# Substitutions in a nanobody against a phosphopantetheine-binding protein

The target was a phosphopantetheine-binding protein from Bacteroidota, or possibly one domain of it.

Target sequence: MNETELKKIILQSLKKVAPDTNPEILQAGDKIREKLDMDSFDALRFIVELNEKTGVDIPEEDYWKIVTLKDLMHYIMKK

Starting nanobody: EVQLVESGGGLVQPGGSLTLSCAASGFTVSSYDMAWYRQAPGKKRELVAGILPIGITAYMDSVKGRFTISRDNAKNSVYLQMNSLRAEDTAVYYCARPTELVSRLRSGVDSWGQGTLVTVSS

The predicted pose of the binder on its target:
């Protein structure tokens, strides 16, 4: 999976979880939850959606590693 | 018939602990998103904690680190361990099976329990 494909999956997953938002505005350094005004429950559903689409399990102890779009992409690409 | 029966509410001092239980029937709790909500007098119902079929949990910010949601699949039950209780935690607590564990656009609940009152008072 390349970066372009992964970014598409991430943005689609965010739009599914938070359809009232515009995930396309995210830049690599943006803090996803802050930029899209997501609460802890939105974030959880997003993690589940990513697992379904990518097969990558992100355990709770790793949530601090996926704060920005860049960090999240890096995390998933290494798996 | 889907039923959710809460228990474990009561009067407790600030800083105390309480364990809420939710016995489910008519469905398997491990196959659904399960949640605890609460409603203080005169306030809107709010999502407190949730657990997904795969076991991942989430919490509202004000209870994170103090409350723990869990389940026992053999007993088909869900629990809310509440520690370091504060006056602001006083509410009727409801066990629920939400349509989705999401608070944004629409918050639907397939089934509610009857509620159990938790009072945190000196």
């Amino acid at each position: 999976m390349n970066e372009t494909e992964l970014k598409k999956i991430i943005l689609q997953s965010l739009k599914k979880v938070a359809p009232d938002t515009n995930p396309e505005i995210l830049q690599a350094g943006d803090k996803i939850r802050e930029k899209l005004d997501m609460d802890s429950f939105d974030a959880l559903r997003f993690i589940v959606e990513l697992n379904e689409k990518t097969g990558v399990d992100i355990p709770e102890e790793d949530y601090w590693k996926i704060v920005t779009l860049k960090d999240l992409m890096h995390y998933i690409m290494k798996k | 018939e889907v039923q959710l029966v809460e228990s474990g509410g009561g009067l407790v001092q600030p800083g105390g602990s309480l364990t809420l239980s939710c016995a489910a029937s008519g469905f398997t709790v491990s196959s659904y998103d399960m949640a605890w909500y609460r409603q203080a007098p005169g306030k809107k119902r709010e999502l407190v904690a949730g657990i997904l079929p795969i076991g991942i949990t989430a919490y509202m910010d004000s209870v994170k680190g103090r409350f723990t949601i869990s389940r026992d699949n053999a007993k088909n039950s869900v629990y809310l361990q509440m520690n370091s209780l504060r006056a602001e935690d006083t509410a009727v607590y409801y066990c629920a099976r939400p349509t989705e564990l999401v608070s944004r656009l629409r918050s639907g609940v397939d089934s509610w329990g009857q509620g159990t009152l938790v009072t945190v008072s000196s």

The site lay mainly on the target's helical residues from Ser40 to Asn51, along with Tyr63 and the loop residues Asp39 and Ile58. Every structure and outcome described here was predicted by computation, and none was measured in an experiment.

Each candidate carried substitutions in the nanobody's CDR2 or CDR3 binding regions and was made from the current lead, the best design at that point. The first lead was the starting nanobody, which could not be placed reliably on the target.

## I54W

Ile54 in CDR2, whose contacts were unknown, became a bulky tryptophan. Predicted affinity stood below that of the current lead. The placement remained uncertain, so no contact explained the drop.

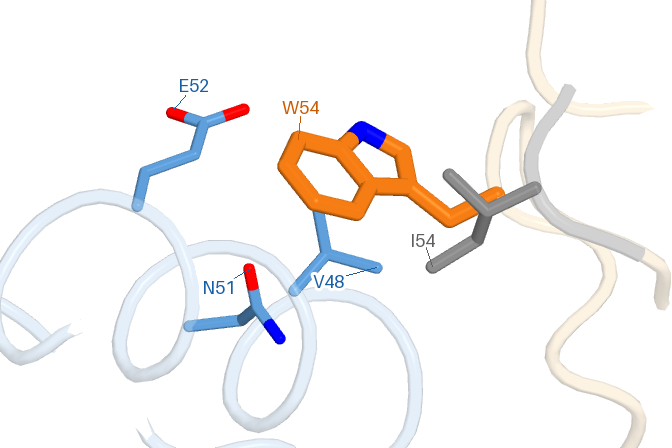
I54W is shown with the old side chain gray, the new one orange, and target Val48, Asn51 and Glu52 blue. Throughout, dashed lines are the polar contacts of just the one model drawn; the discussion ignores those that don't recur across predictions.

## R104S

Serine replaced Arg104 in CDR3, which had no established partner. The substitution weakened predicted affinity. No dependable pose emerged, though the loss of a long, positive side chain may have mattered.

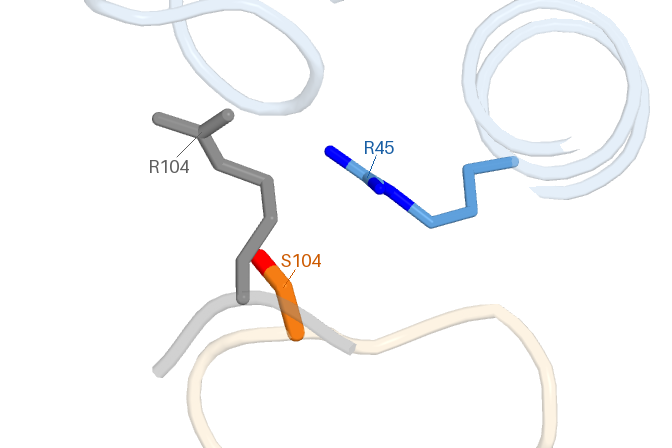
R104S is shown near target Arg45, with the old binder laid onto the new pose.

## A58D

Ala58 in CDR2, also without defined contacts, became a negatively charged aspartate. This candidate was expected to bind less readily. Its pose was unresolved, leaving the cause open.

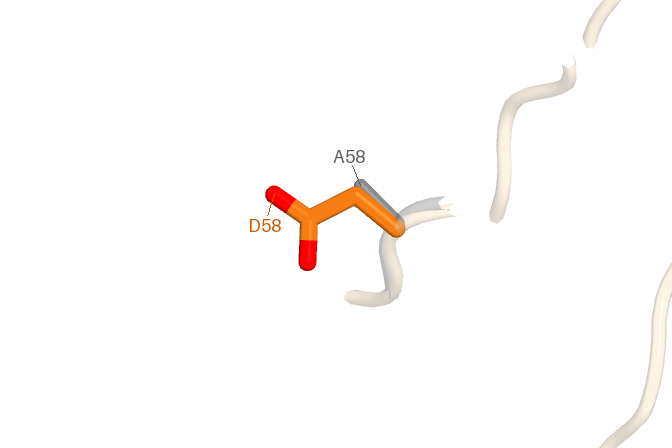
A58D is shown with the old binder laid onto the new pose and no target residue close enough to draw.

## Y59F+L105M

Tyr59 in CDR2 became phenylalanine and Leu105 in CDR3 became methionine; neither had known contacts. Relative to the current lead, the pair was predicted to bind about the same, and it was not kept. Phe59 only grazed target Ser40 and Phe41, and Met105 found no lasting partner, suggesting that neither added much.

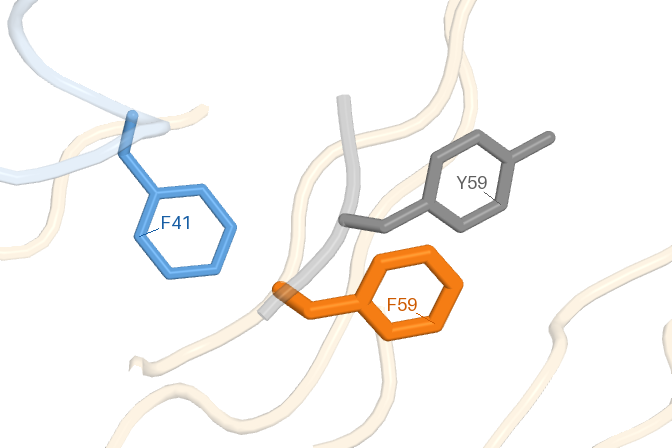
Y59F is shown beside target Phe41.

## Y59V

Tyr59, still unplaced in the lead, became the smaller, branched valine. Predicted affinity rose, and this candidate became the current lead. Val59 formed a backbone hydrogen bond to target Ser40. A valine side chain cannot make such a bond itself, so removing the ring may have let the main chain approach the target.

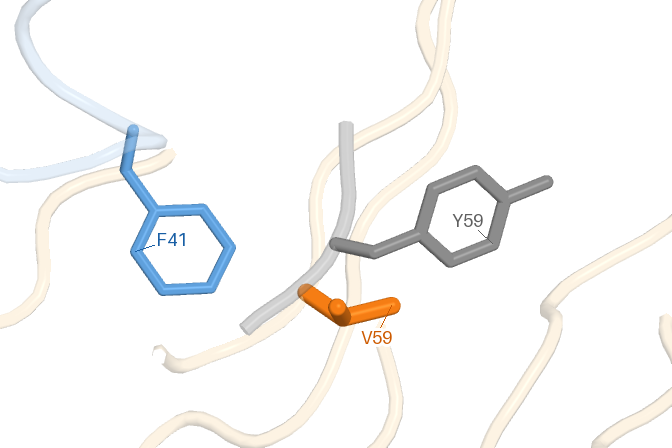
Y59V is shown beside target Phe41.

## L52N+S103R

Leu52 in CDR2, which rested against target Leu44, became asparagine, while Ser103 in CDR3, hydrogen-bonded to target Asp39, became arginine. Together they greatly weakened predicted affinity, and the pose became unreliable. Either a polar amide at a hydrophobic contact or a long side chain at a close hydrogen bond could have been responsible.

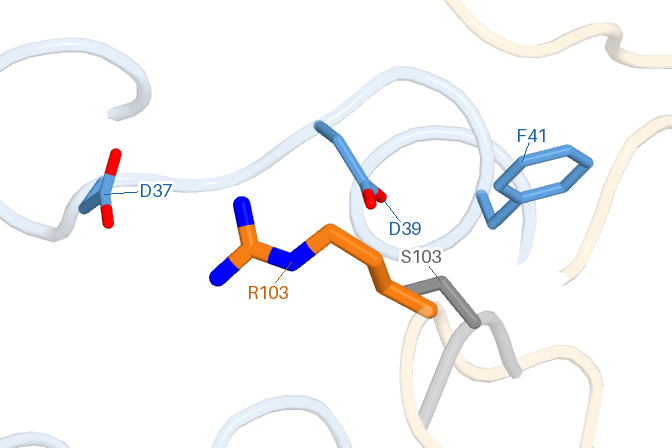
S103R is shown with target Asp37, Asp39 and Phe41.

## L101W

Tryptophan replaced Leu101 in CDR3, which touched target Phe41 and made a backbone hydrogen bond to target Arg45. The nanobody was now expected to bind far less readily. It had no settled placement, perhaps because the double ring did not fit where leucine had.

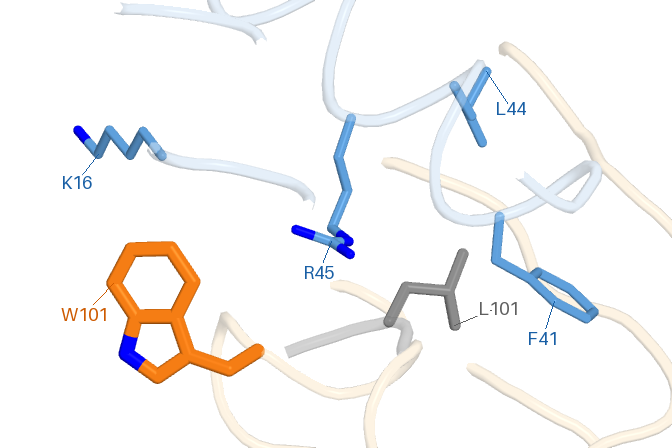
L101W is laid onto the earlier pose, with target Lys16, Phe41, Leu44 and Arg45.

## T57D

Thr57 in CDR2, which only brushed target Leu44, became aspartate. Relative to the current lead, modelled binding was far worse, with no trustworthy pose. So light a contact hardly explained the loss, although a charge near hydrophobic surface can be costly to strip of water.

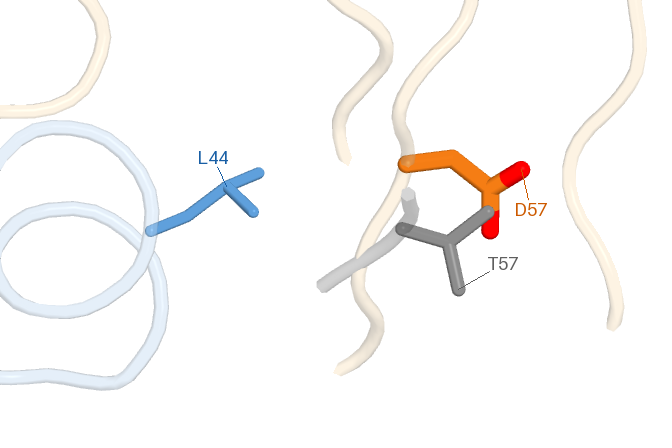
T57D is shown beside target Leu44.

## V59W

Val59, with its backbone bond to target Ser40, became tryptophan. Predicted affinity fell below that of the current lead, and the placement became uncertain. Valine had now fared better than tyrosine, tryptophan and the phenylalanine-containing pair, suggesting that this position suited a compact side chain.

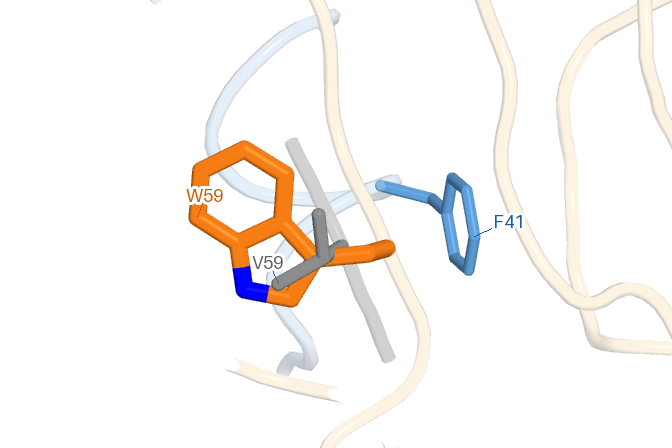
V59W is shown beside target Phe41.

## E100R

Glu100 in CDR3, which lay against target Arg45, became arginine. The substitution sharply weakened predicted affinity and left no reliable pose. Repulsion was a likely cause, since a positive charge had replaced a negative one beside the target's arginine.

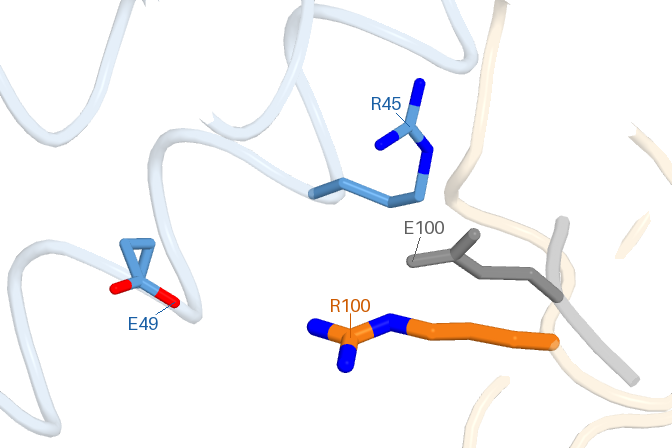
E100R is laid onto the earlier pose, with target Arg45 and Glu49.

## L101Y

Tyrosine replaced Leu101, the neighbor of target Phe41 and Arg45. This candidate was expected to bind much less readily. As with tryptophan, the pose was unresolved, suggesting that a rigid aromatic ring was hard to accommodate here.

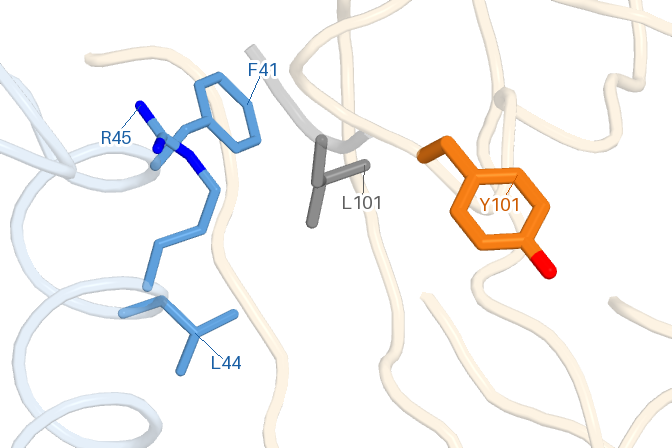
L101Y is laid onto the earlier pose, with target Phe41, Leu44 and Arg45.

## R104N

Arg104, which formed a salt bridge with target Asp20 in this lead, became asparagine. Binding was predicted to be far worse, and no new contacts could be assigned. Like the earlier serine, asparagine is short and neutral, so both results pointed to a need for arginine's reach or charge.

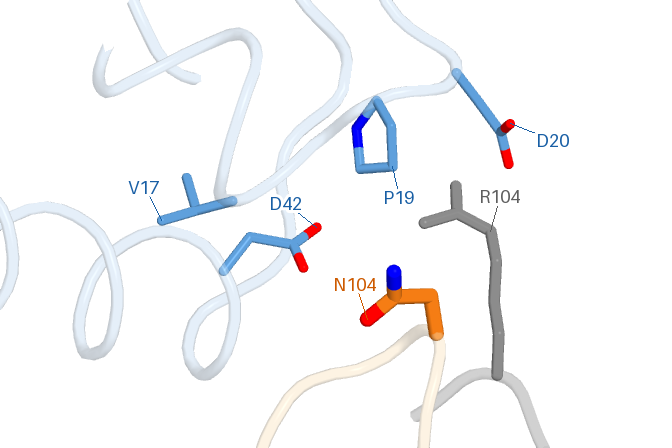
R104N is shown with target Val17, Pro19, Asp20 and Asp42.

## L52F+E100R

Phenylalanine replaced Leu52 beside target Leu44, and arginine replaced Glu100 beside target Arg45. Computed affinity stood far below that of the current lead, with no dependable placement. E100R alone had caused a large drop, so the pair revealed little about Phe52.

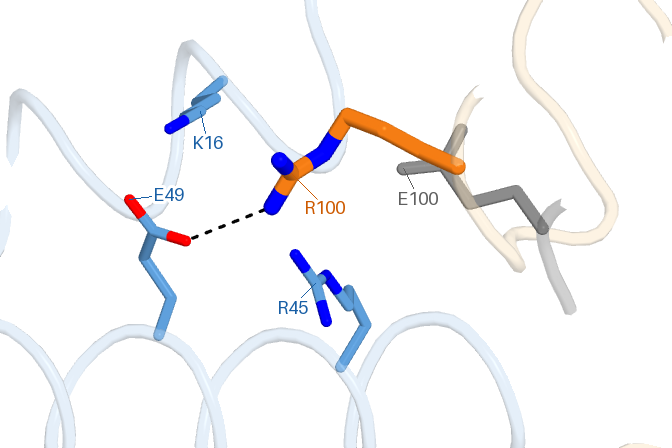
E100R is shown with target Lys16, Arg45 and Glu49.

## L52A+A58V

Leu52, on target Leu44, shrank to alanine, while Ala58, nestled against target Ser40, Phe41 and Leu44, grew to valine. The pair severely weakened predicted affinity and left the pose uncertain. Lost packing at 52 and crowding at 58 were both plausible, but could not be separated.

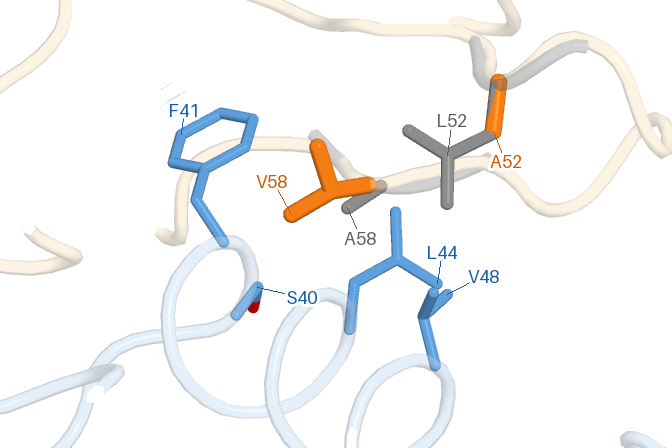
L52A+A58V is laid onto the earlier pose, with target Ser40, Phe41, Leu44 and Val48.

## T57H+L101Y

Histidine replaced Thr57, at the edge of target Leu44, and tyrosine replaced Leu101, next to target Phe41 and Arg45. The nanobody was expected to bind far less readily and could not be placed reliably. L101Y had done similar damage alone, so the histidine's effect remained unknown.

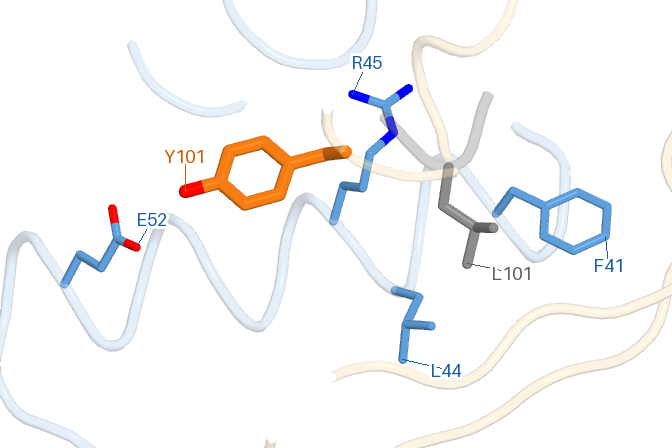
L101Y is laid onto the earlier pose, with target Phe41, Leu44, Arg45 and Glu52.

## L52V+I56L

Leu52 and Ile56 in CDR2, both against target Leu44, became valine and leucine respectively. Relative to the current lead, this candidate was predicted to bind far better, and it took over as lead.

Val52 touched target Val48 as well as Leu44, and Leu56 stayed on Leu44, while binder Leu101 lost its contact with target Phe41. Both substitutions changed shape while staying hydrophobic, which probably improved the fit to this nonpolar face of the helix. Neither was tested alone, so the credit belonged to the pair.

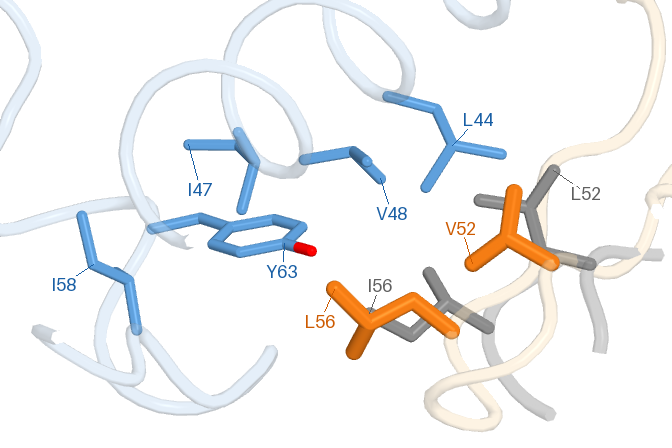
L52V+I56L is shown with target Leu44, Ile47, Val48, Ile58 and Tyr63.

## L101I

Leu101, which still made its backbone hydrogen bond to target Arg45, became isoleucine. Predicted affinity dropped far below that of the current lead.

Ile101 held no stable contact, and the pose shifted. Binder Asp33 gained packing against target Phe41 and Arg45, plus a salt bridge to the latter, but binder Val52, Met60 and Glu100 lost their packing against target Val48, Phe41 and Arg45 respectively. Isoleucine branches closer to the backbone than leucine and may have distorted the loop.

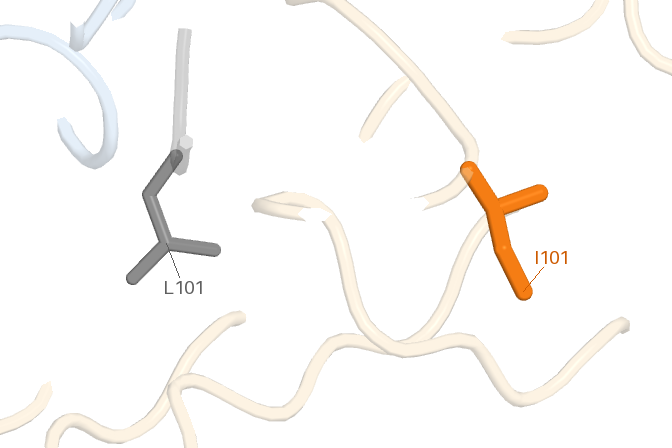
L101I is shown with the old binder laid onto the new pose and no target residue close enough to draw.

## L56Q+R104G

Leu56, on target Leu44, became glutamine, and Arg104, now salt-bridged to target Asp42, became glycine. The pair greatly weakened predicted affinity.

Gln56 still touched target Leu44, but Gly104 had no consistent partner. The pose shifted, with the same gains and losses elsewhere as for L101I. The missing salt bridge was a likely contributor, given the other results at 104, though the polar glutamine may have added to the cost.

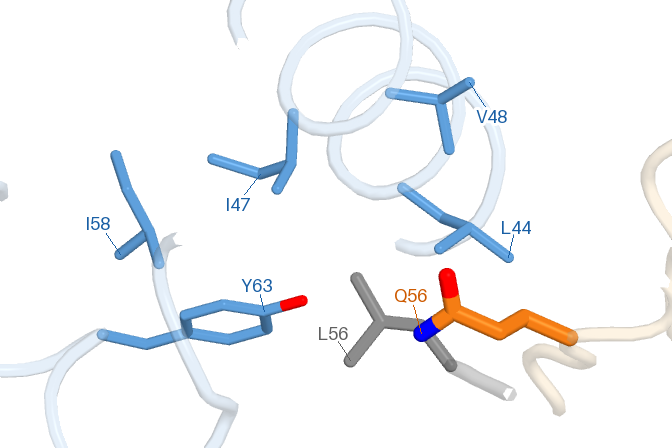
L56Q is shown with target Leu44, Ile47, Val48, Ile58 and Tyr63.

## The final design and what the target wants

The best design overall carried L52V+I56L+Y59V. It was predicted to bind far better than the start, and its interface was modelled with moderate confidence.

Final nanobody: EVQLVESGGGLVQPGGSLTLSCAASGFTVSSYDMAWYRQAPGKKRELVAGIVPIGLTAVMDSVKGRFTISRDNAKNSVYLQMNSLRAEDTAVYYCARPTELVSRLRSGVDSWGQGTLVTVSS

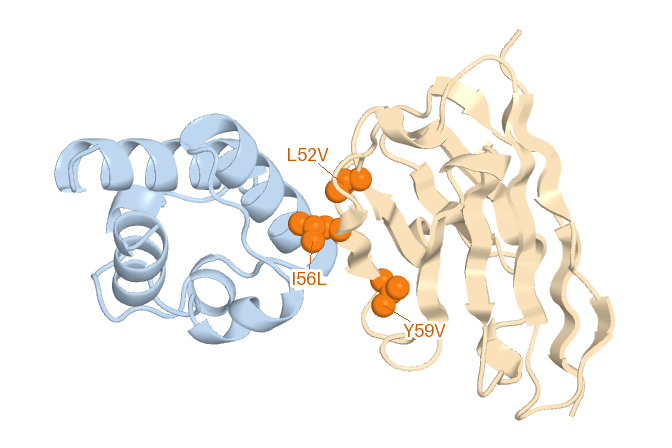
The final complex is shown with the target pale blue, the binder pale orange, and the side chains of L52V+I56L+Y59V as orange spheres.

In CDR2, the predictions favored aliphatic side chains against the target's hydrophobic patch: Val52 on target Leu44 and Val48, Leu56 on Leu44, and a small Ala58 against Ser40, Phe41 and Leu44. They also favored a compact Val59, whose backbone bonded to target Ser40. The nanobody's framework residues Leu47 and Met60 added packing against target Phe41, though neither was varied.

In CDR3, they favored complementary charges, with an acidic Glu100 bridging to target Arg45 and a long, basic Arg104 bridging to target Asp42. Between these, binder Leu101 made a backbone hydrogen bond to target Arg45, Val102 leaned on that same arginine, and Ser103 hydrogen-bonded to target Asp39.

The predictions argued against tryptophan at binder position 54, aspartate at 57 or 58, aromatic rings at 59 or 101, arginine at 100, and short neutral residues at 104. At 101 even isoleucine was disfavored, so the shape of a side chain appeared to matter as well as its chemical class.